# Minibinder design review: a HicB-like antitoxin

A cysteine on a strand, with methionines and acidic side chains nearby, marks the site on this target, a HicB-like antitoxin domain-containing protein from Desulfovibrionaceae.

Target sequence: MKRYYPCAIVPEDEGGYSVYFPDVPNCFTCGDTLEDALEMAEDVLAMMLQSMAEERKDIPEPSDIERVKRAVAAERAEGGLSMPDATVYQFVAAPSLDMVPVRVSVSFPKSVLALIDQKASVHGMTRSGFLARAAQAYGA

Starting 79-residue minibinder: MSDRVERLVERIEAEVSAGNREKARWAIRRLFAVMRAESRGDPERRELVKRLNPILVRSQDDLDPEEVIEIARAFLRRR

The predicted pose of the binder on its target:
């Protein structure tokens, strides 16, 4: 199930846009145009959530627009953001963390590994893709 | 494009020297934002930016400016 995180896209006095996700620590980026900022919003959200998963940190829950508005107001008061009045608020889809790969080491007898690779090849899959699919198909 | 990164490093150093902790913190966050944007399409710079992420996850309220500046300087050296 996809999760949607709210962000603020804040026009800057010097031109361009700052992007801020208050729910995700240090999740900032920018773009030269609104279109660039929207693309960077998707990129930075995925990057930071993946990094948090890799660091084995709890993934923050998405909040709401009112929390984002309060965060923008606080950042403006501290001199961090330029023009909160013209801020655009957006929900951005995060990648499913179930789909963020985790590297593991496993051992198999050679004949078992050969069977795995044969079946993966027949189905046009990677070794890991086949194993994941097979695990989903196996009964309890 | 790296011009913004260079200016932000200089601003951070100046604000740290002046003891302006809040302004230094804001400049550091701006630096992250710019480096992330400027690393798009540049695999070497993107790997440098990704090395910031564990620091940022660990040090949400207590960032060491020297760690960030060092990565930013490496970012500037790559073309």
């Amino acid at each position: 199930m996809k999760r949607y995180y709210p962000c603020a896209i804040v026009p800057e006095d010097e031109g361009g846009y700052s992007v801020y996700f208050p729910d995700v620590p240090n999740c900032f980026t920018c773009g030269d145009t609104l279109e660039d900022a929207l693309e960077m919003a998707e990129d930075v959200l995925a990057m930071m959530l993946q990094s948090m998963a890799e660091e084995r940190k709890d993934i923050p829950e998405p909040s709401d627009i009112e929390r984002v508005k309060r965060a923008v107001a606080a950042e403006r008061a501290e001199g961090g953001l330029s023009m909160p009045d013209a801020t655009v608020y957006q929900f951005v889809a995060a990648p499913s963390l179930d789909m963020v790969p985790v590297r593991v080491s496993v051992s198999f007898p050679k004949s078992v590994l050969a069977l795995i690779d044969q079946k993966a090849s027949v189905h046009g899959m990677t070794r890991s893709g086949f194993l994941a699919r097979a695990a989903q198909a196996y009964g309890a | 494009m790296s011009d913004r990164v260079e200016r932000l490093v200089e601003r951070i150093e100046a604000e740290v020297s002046a003891g302006n902790r809040e302004k230094a913190r804001w400049a550091i966050r701006r630096l992250f934002a710019v480096m992330r944007a400027e690393s798009r399409g540049d695999p070497e710079r993107r790997e440098l930016v990704k090395r910031l992420n564990p620091i940022l996850v660990r040090s949400q309220d207590d960032l060491d400016p020297e760690e960030v500046i060092e990565i930013a300087r490496a970012f500037l050296r790559r073309r």

All structures and binding outcomes described here were computed, and none was measured. Each candidate carried substitutions in the binder and was compared with the parent sequence, the best design up to that point.

## 1. R4E + A37V + R46N + L56F

R4E + A37V + R46N + L56F ranked lower than the starting design. Binder Arg4 and Arg46 had formed salt bridges with target Asp32 and Asp43, while Ala37 and Leu56 had met target Cys30 and Asn26. The candidate could not be placed reliably, so lost charge pairing was only a possible cause.

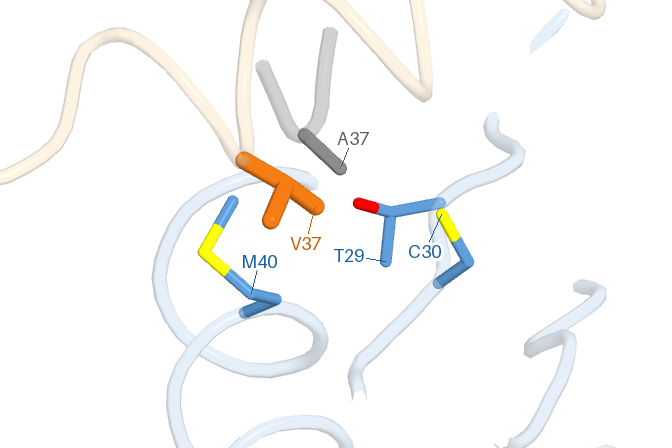
A37V near target Thr29, Cys30 and Met40, with the old side chain gray, the new one orange and target residues blue. Throughout, dashed lines are the polar contacts of just the one model drawn; the text follows the consensus of the predictions, so the two can differ.

## 2. Q60E

Q60E was predicted to be harmless but no improvement, and was not kept. The binder's loop residue Gln60 had rested on target Pro25; glutamate only grazed Pro25 and Asn26.

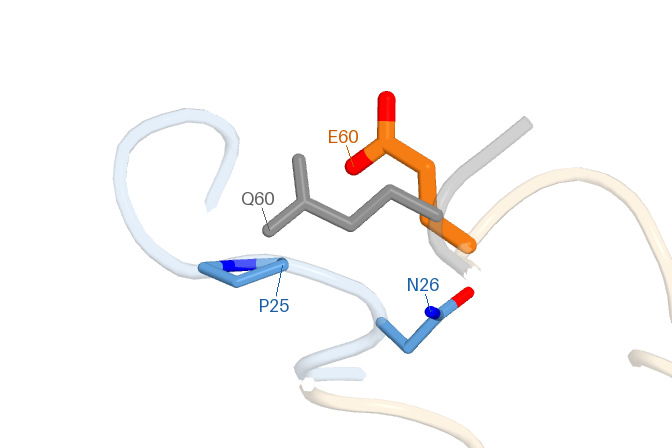
Q60E beside target Pro25 and Asn26.

## 3. R40Y + P54A

R40Y + P54A scored below the parent sequence. Binder Arg40 had paired with target Glu39 and lain against Met40, whereas binder Pro54 hardly reached the target. Tyrosine cannot form that salt bridge, although no dependable complex emerged to show its contacts.

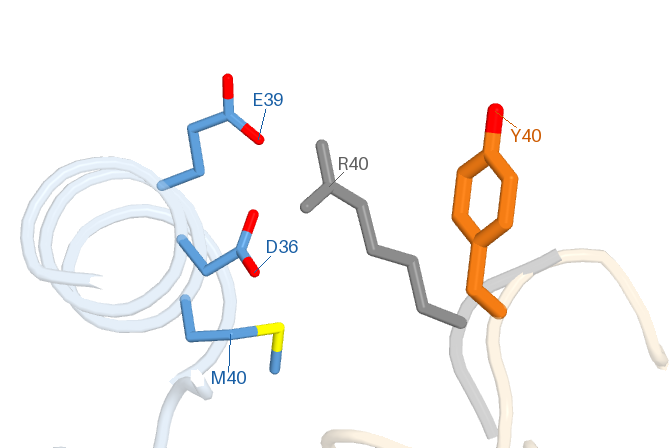
R40Y, overlaid on the earlier pose, with target Asp36, Glu39 and Met40.

## 4. R4G + P54E

R4G + P54E was computed to be strongly unfavorable. Glycine removed the charge that paired with target Asp32, and position 54 became acidic near target Glu55. Either could have mattered, but the binding mode was uncertain.

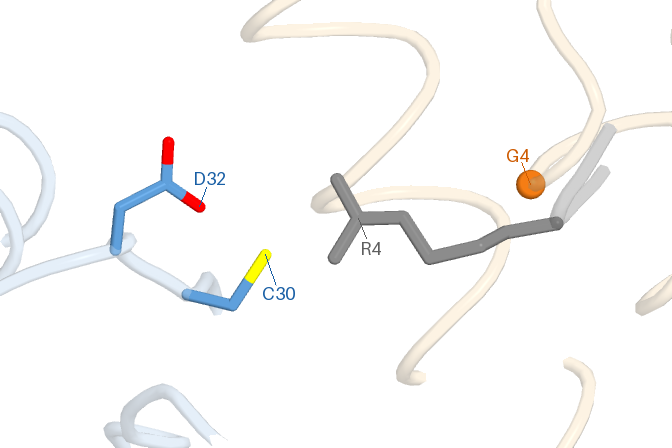
R4G near target Cys30 and Asp32.

## 5. R29Q + L56M

R29Q + L56M was expected to reduce affinity. Binder Arg29 had both leaned on target Phe28 and paired with Glu75, a double role that neutral glutamine cannot fill. Binder Leu56 had contacted target Asn26. Neither replacement's contacts could be established.

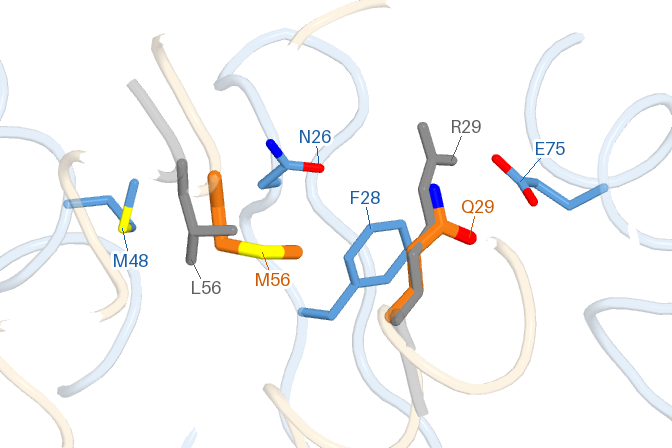
R29Q + L56M, overlaid on the earlier pose, with target Asn26, Phe28, Met48 and Glu75.

## 6. E22R + V57H

E22R + V57H ranked far lower. It removed a like-charge approach to target Glu78, but also replaced the valine nestled against target Met52, Glu55 and Lys57. Larger, polar histidine may have fitted poorly, though the prediction gave no trustworthy arrangement.

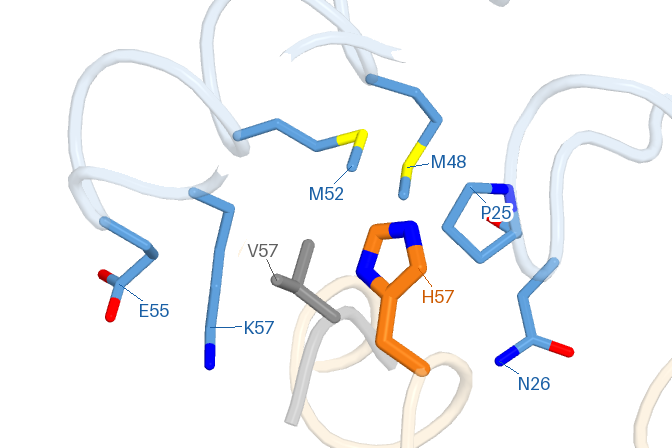
V57H, overlaid on the earlier pose, near target Met52, Glu55 and Lys57.

## 7. E22N + R40W

E22N + R40W was predicted to be very harmful. Any relief of repulsion from target Glu78 came with the loss of the arginine that paired with target Glu39. With the binder's placement unresolved, the cause remained open.

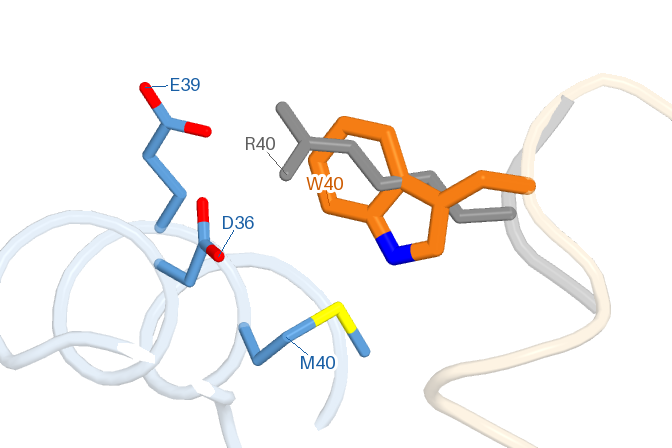
R40W, overlaid on the earlier pose, with target Asp36, Glu39 and Met40.

## 8. I55V

I55V scored far above the parent sequence and was carried forward. Neither side chain at this helix 3 position touched the target consistently, so direct contacts did not explain the gain. Removing one methyl group may have adjusted helix packing: binder Arg36 and Lys50 gained contact with target Met47, while binder Asn53 lost it.

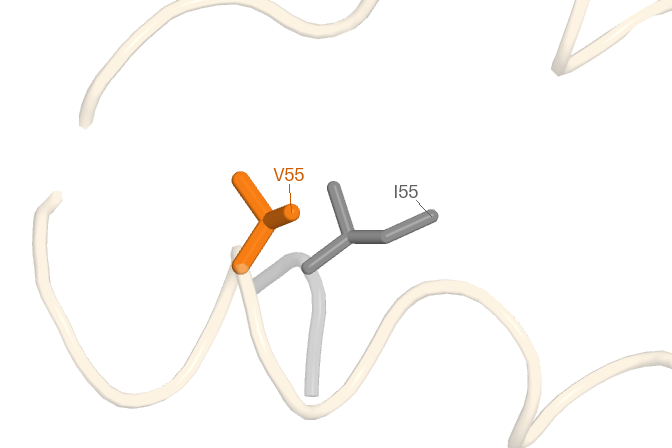
I55V, with no target residue close enough to draw.

## 9. R4D + A37R + L56F + R58L

R4D + A37R + L56F + R58L ranked far below the new parent sequence. Binder Arg37 gained a salt bridge with target Asp32, but position 4 lost its own. Binder Phe56 no longer held target Asn26, Leu58 made no lasting contact, and Val57 left target Ser51 and Met52, suggesting that this end of helix 3 had loosened.

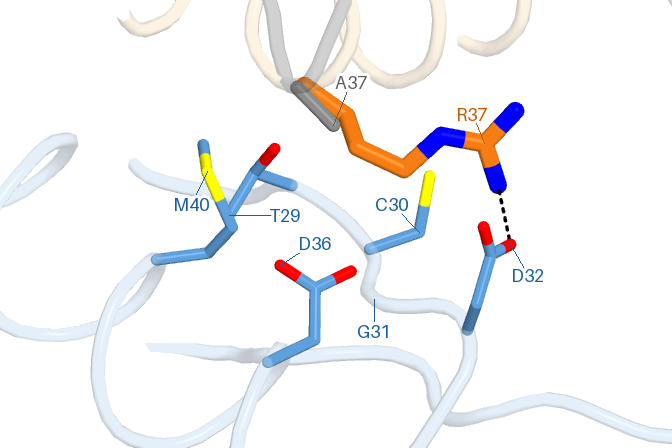
A37R near target Cys30, Asp32 and Met40.

## 10. R29E + R36V

R29E + R36V was expected to reduce affinity sharply. Binder Glu29 still lay on target Phe28, but faced Glu75 with a like charge. Binder Val36 touched target Thr29, Val44 and Met47 without arginine's hydrogen bonds to the target backbone at Asn26 and Phe28. Nonpolar contact apparently did not compensate for these polar losses.

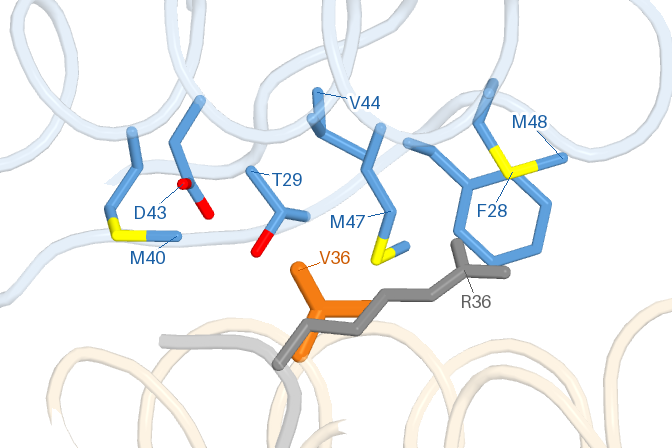
R36V among target Phe28, Thr29, Val44 and Met47.

## 11. R29M + R46Y + N53Y + P54G

R29M + R46Y + N53Y + P54G was computed to be highly unfavorable. Binder Met29 and Tyr46 preserved packing but gave up salt bridges to target Glu75 and Asp43. Binder Tyr53 reached target Val44 and Met47 while losing the hydrogen bond to Ser51, and binder Gly54 lost touch with target Glu55. No single substitution could be blamed.

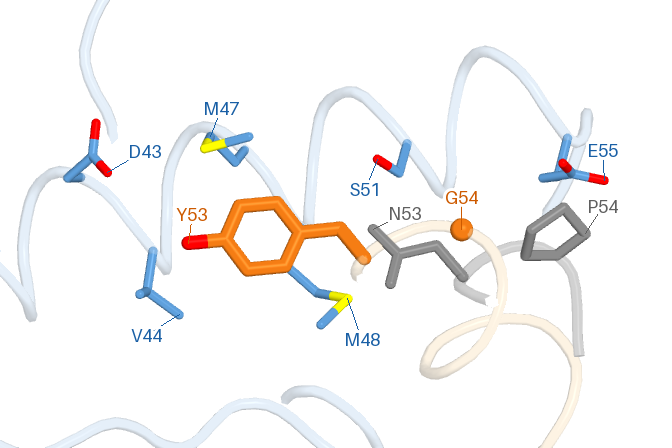
N53Y + P54G near target Val44, Met47, Met48, Ser51 and Glu55.

## 12. A33L

A33L scored far below the parent sequence. Binder Ala33 had sat against target Thr29 and Cys30, with a backbone hydrogen bond to Thr29. Helix 2 probably approached this strand too closely to admit leucine, although the candidate yielded no reliable complex.

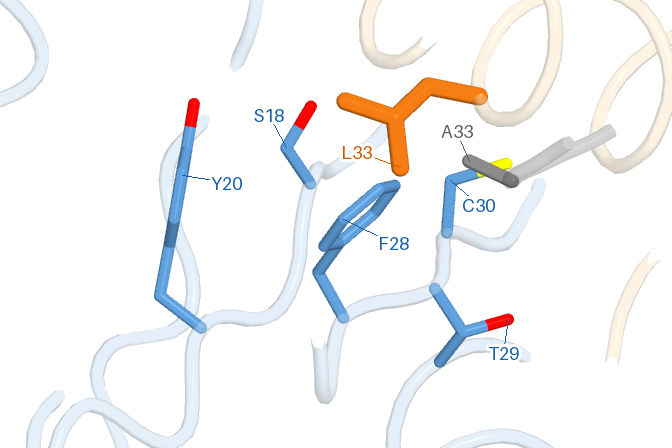
A33L facing target Phe28, Thr29 and Cys30.

## 13. R36H + Q60P

R36H + Q60P was expected to enhance affinity, and both substitutions were kept. Binder His36 exchanged arginine's bonds to the target backbone for hydrogen bonds with target Thr29 and Asp43, and fitted against Met40, Val44 and Met47. A compact polar ring plausibly suited this mixed surface. Binder Pro60 added packing with target Pro25 and a backbone hydrogen bond to Asn26, while binder Phe32 reached target Val44 and Met48. The two contributions could not be separated.

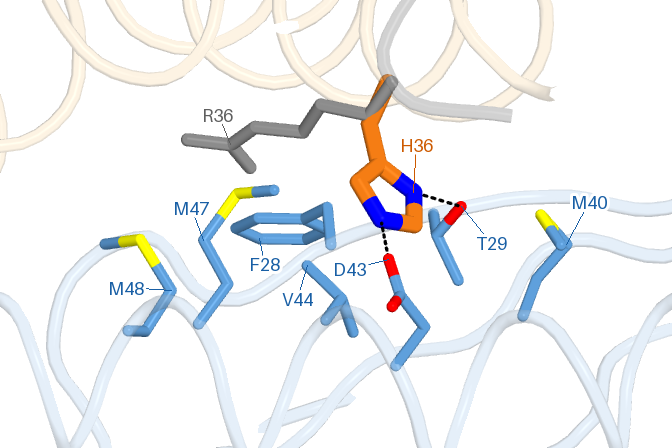
R36H among target Thr29, Met40, Asp43, Val44 and Met47.

## 14. R29E + H36T + R40N + P60E

R29E + H36T + R40N + P60E ranked far lower than the updated parent sequence. The replaced residues had engaged target Glu75, Asp43, Met40 and Asn26, respectively. A more negative binder may have suited this acidic site poorly, but its new contacts were undetermined.

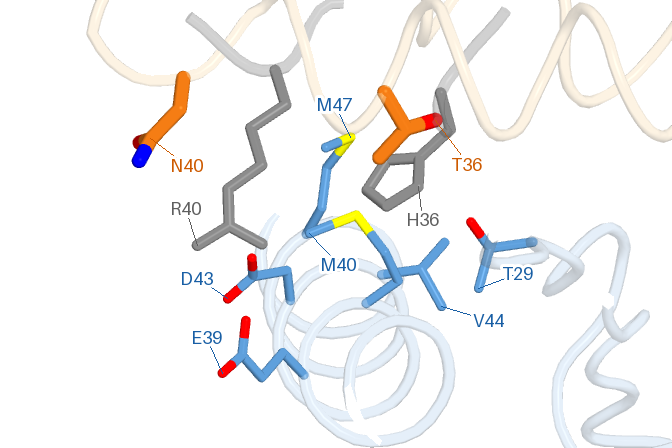
H36T + R40N near target Thr29, Glu39, Met40 and Asp43.

## 15. H36L + A37L + V49F + L56T

H36L + A37L + V49F + L56T was predicted to be severely harmful. Binder Leu36 lacked the hydrogen bonds to target Thr29 and Asp43, and binder Thr56 let go of target Asn26. The binder shifted, although its Leu37 and Phe49 still met target Cys30 and Met47. The lost polar contacts may have helped fix its orientation.

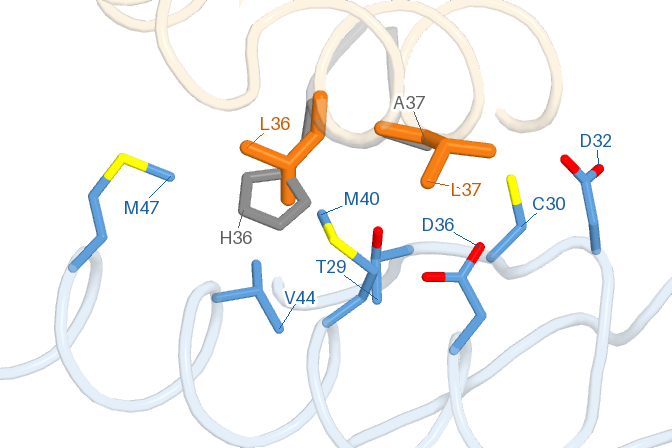
H36L + A37L near target Thr29, Cys30, Met40, Val44 and Met47.

## 16. A37R + N53A + P54R + L56A

A37R + N53A + P54R + L56A was computed to be favorable, and all four entered the parent sequence. Binder Arg37 stretched across target Cys30 and Met40 to pair with Asp32 and Asp36. Binder Ala53 retained contact with target Met47, and Ala56 kept the backbone hydrogen bond to target Asn26. Binder Arg54 approached target Arg103, a potential repulsion. The salt bridges may have helped, but A37R was never tested alone.

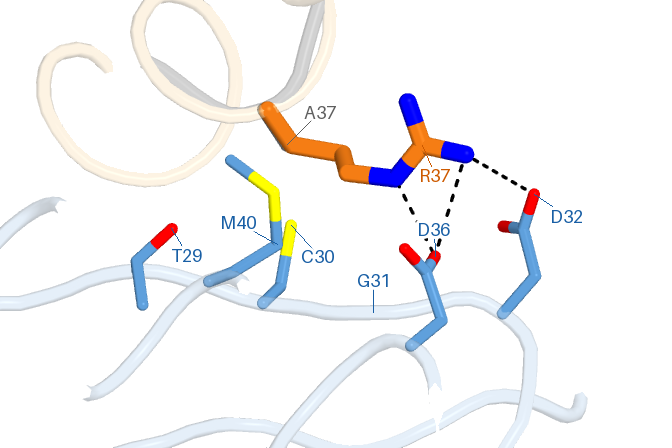
A37R with target Cys30, Asp32, Asp36 and Met40.

## 17. V34A

V34A ranked about level with the parent sequence and was not adopted. Both side chains merely brushed target Cys30, consistent with a peripheral role for this helix 2 position.

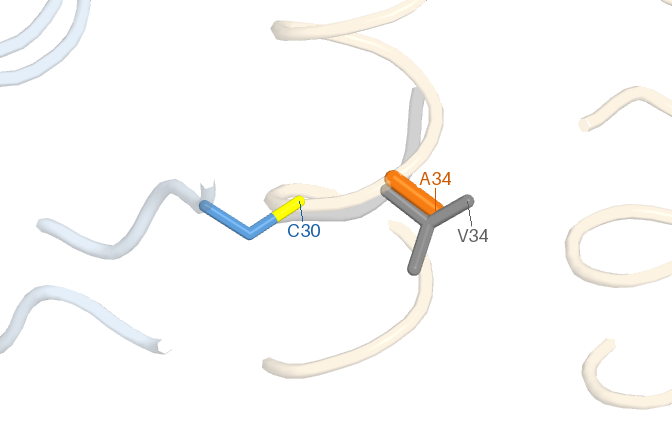
V34A beside target Cys30.

## 18. W26N + H36F

W26N + H36F was expected to reduce affinity greatly. Binder Trp26 had hydrogen-bonded to the backbone of target Glu75 and covered Glu78, Gly79 and Leu81, a patch that asparagine scarcely reached. Binder Phe36 kept most of histidine's packing but neither hydrogen bond. Either loss could have contributed.

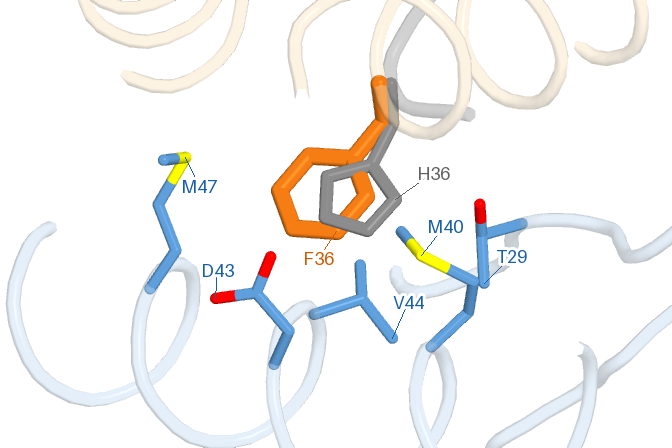
H36F among target Thr29, Met40, Asp43, Val44 and Met47.

## 19. R37E + V49R

R37E + V49R scored about the same as the parent sequence, which was retained. Binder Glu37 lost both salt bridges and sat near the like-charged target Asp32, yet still rested on Cys30 and Met40. Binder Arg49 touched target Met47 as valine had. Positive charge at position 37 therefore seemed dispensable, unless V49R compensated.

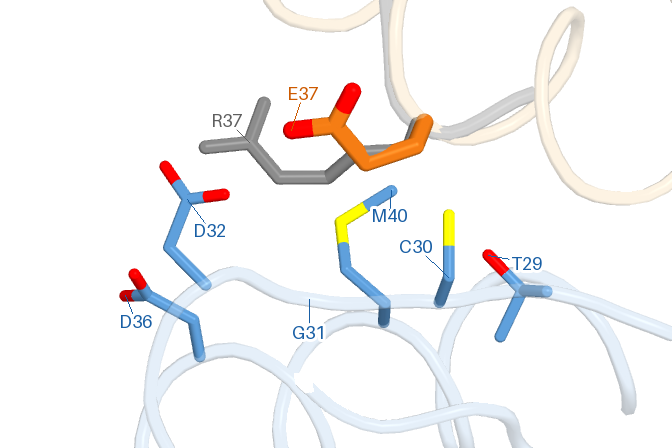
R37E with target Cys30, Asp32, Asp36 and Met40.

## The resulting design

Candidate 16 was the best overall, carrying R36H + A37R + N53A + P54R + I55V + L56A + Q60P. It ranked far higher than the start, with a confidently predicted interface.

Final sequence: MSDRVERLVERIEAEVSAGNREKARWAIRRLFAVMHRESRGDPERRELVKRLARVAVRSPDDLDPEEVIEIARAFLRRR

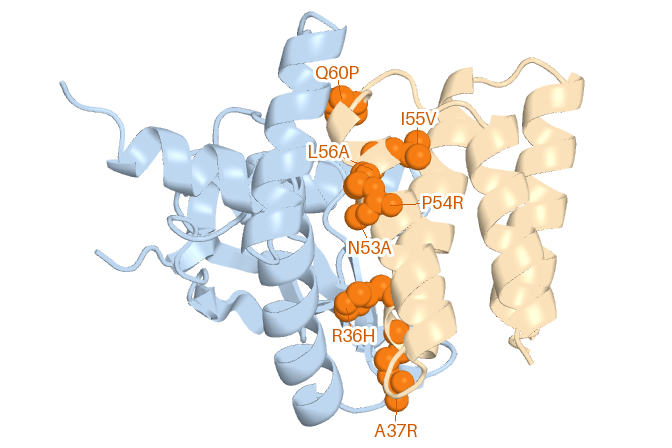
The final complex, with the target pale blue, the binder pale orange and side chains that differ from the start as orange spheres.

## What this target wants

Along binder helix 2, the predictions favored tryptophan at 26 over target Glu78, Gly79 and Leu81, arginine at 29 against target Phe28 and Glu75, a small residue at 33, and histidine at 36 bonding to target Thr29 and Asp43. A long side chain at 37 covered target Cys30 and Met40, with no clear charge requirement. Binder Arg40 and Arg46 complemented the target's acidic helix.

In and after helix 3, they favored valine at 55, packing around target Met47, valine at 57 against target Met52, and backbone hydrogen bonds from binder Ala56 and Pro60 to target Asn26.

The predictions disfavored bulk at 33, as well as candidates that made position 36 nonpolar or replaced binder Trp26, Arg29, Arg40 or Arg46. Of these preferences, only those at 33 and 55 rested on single substitutions; the others were inferred from contacts and combined changes.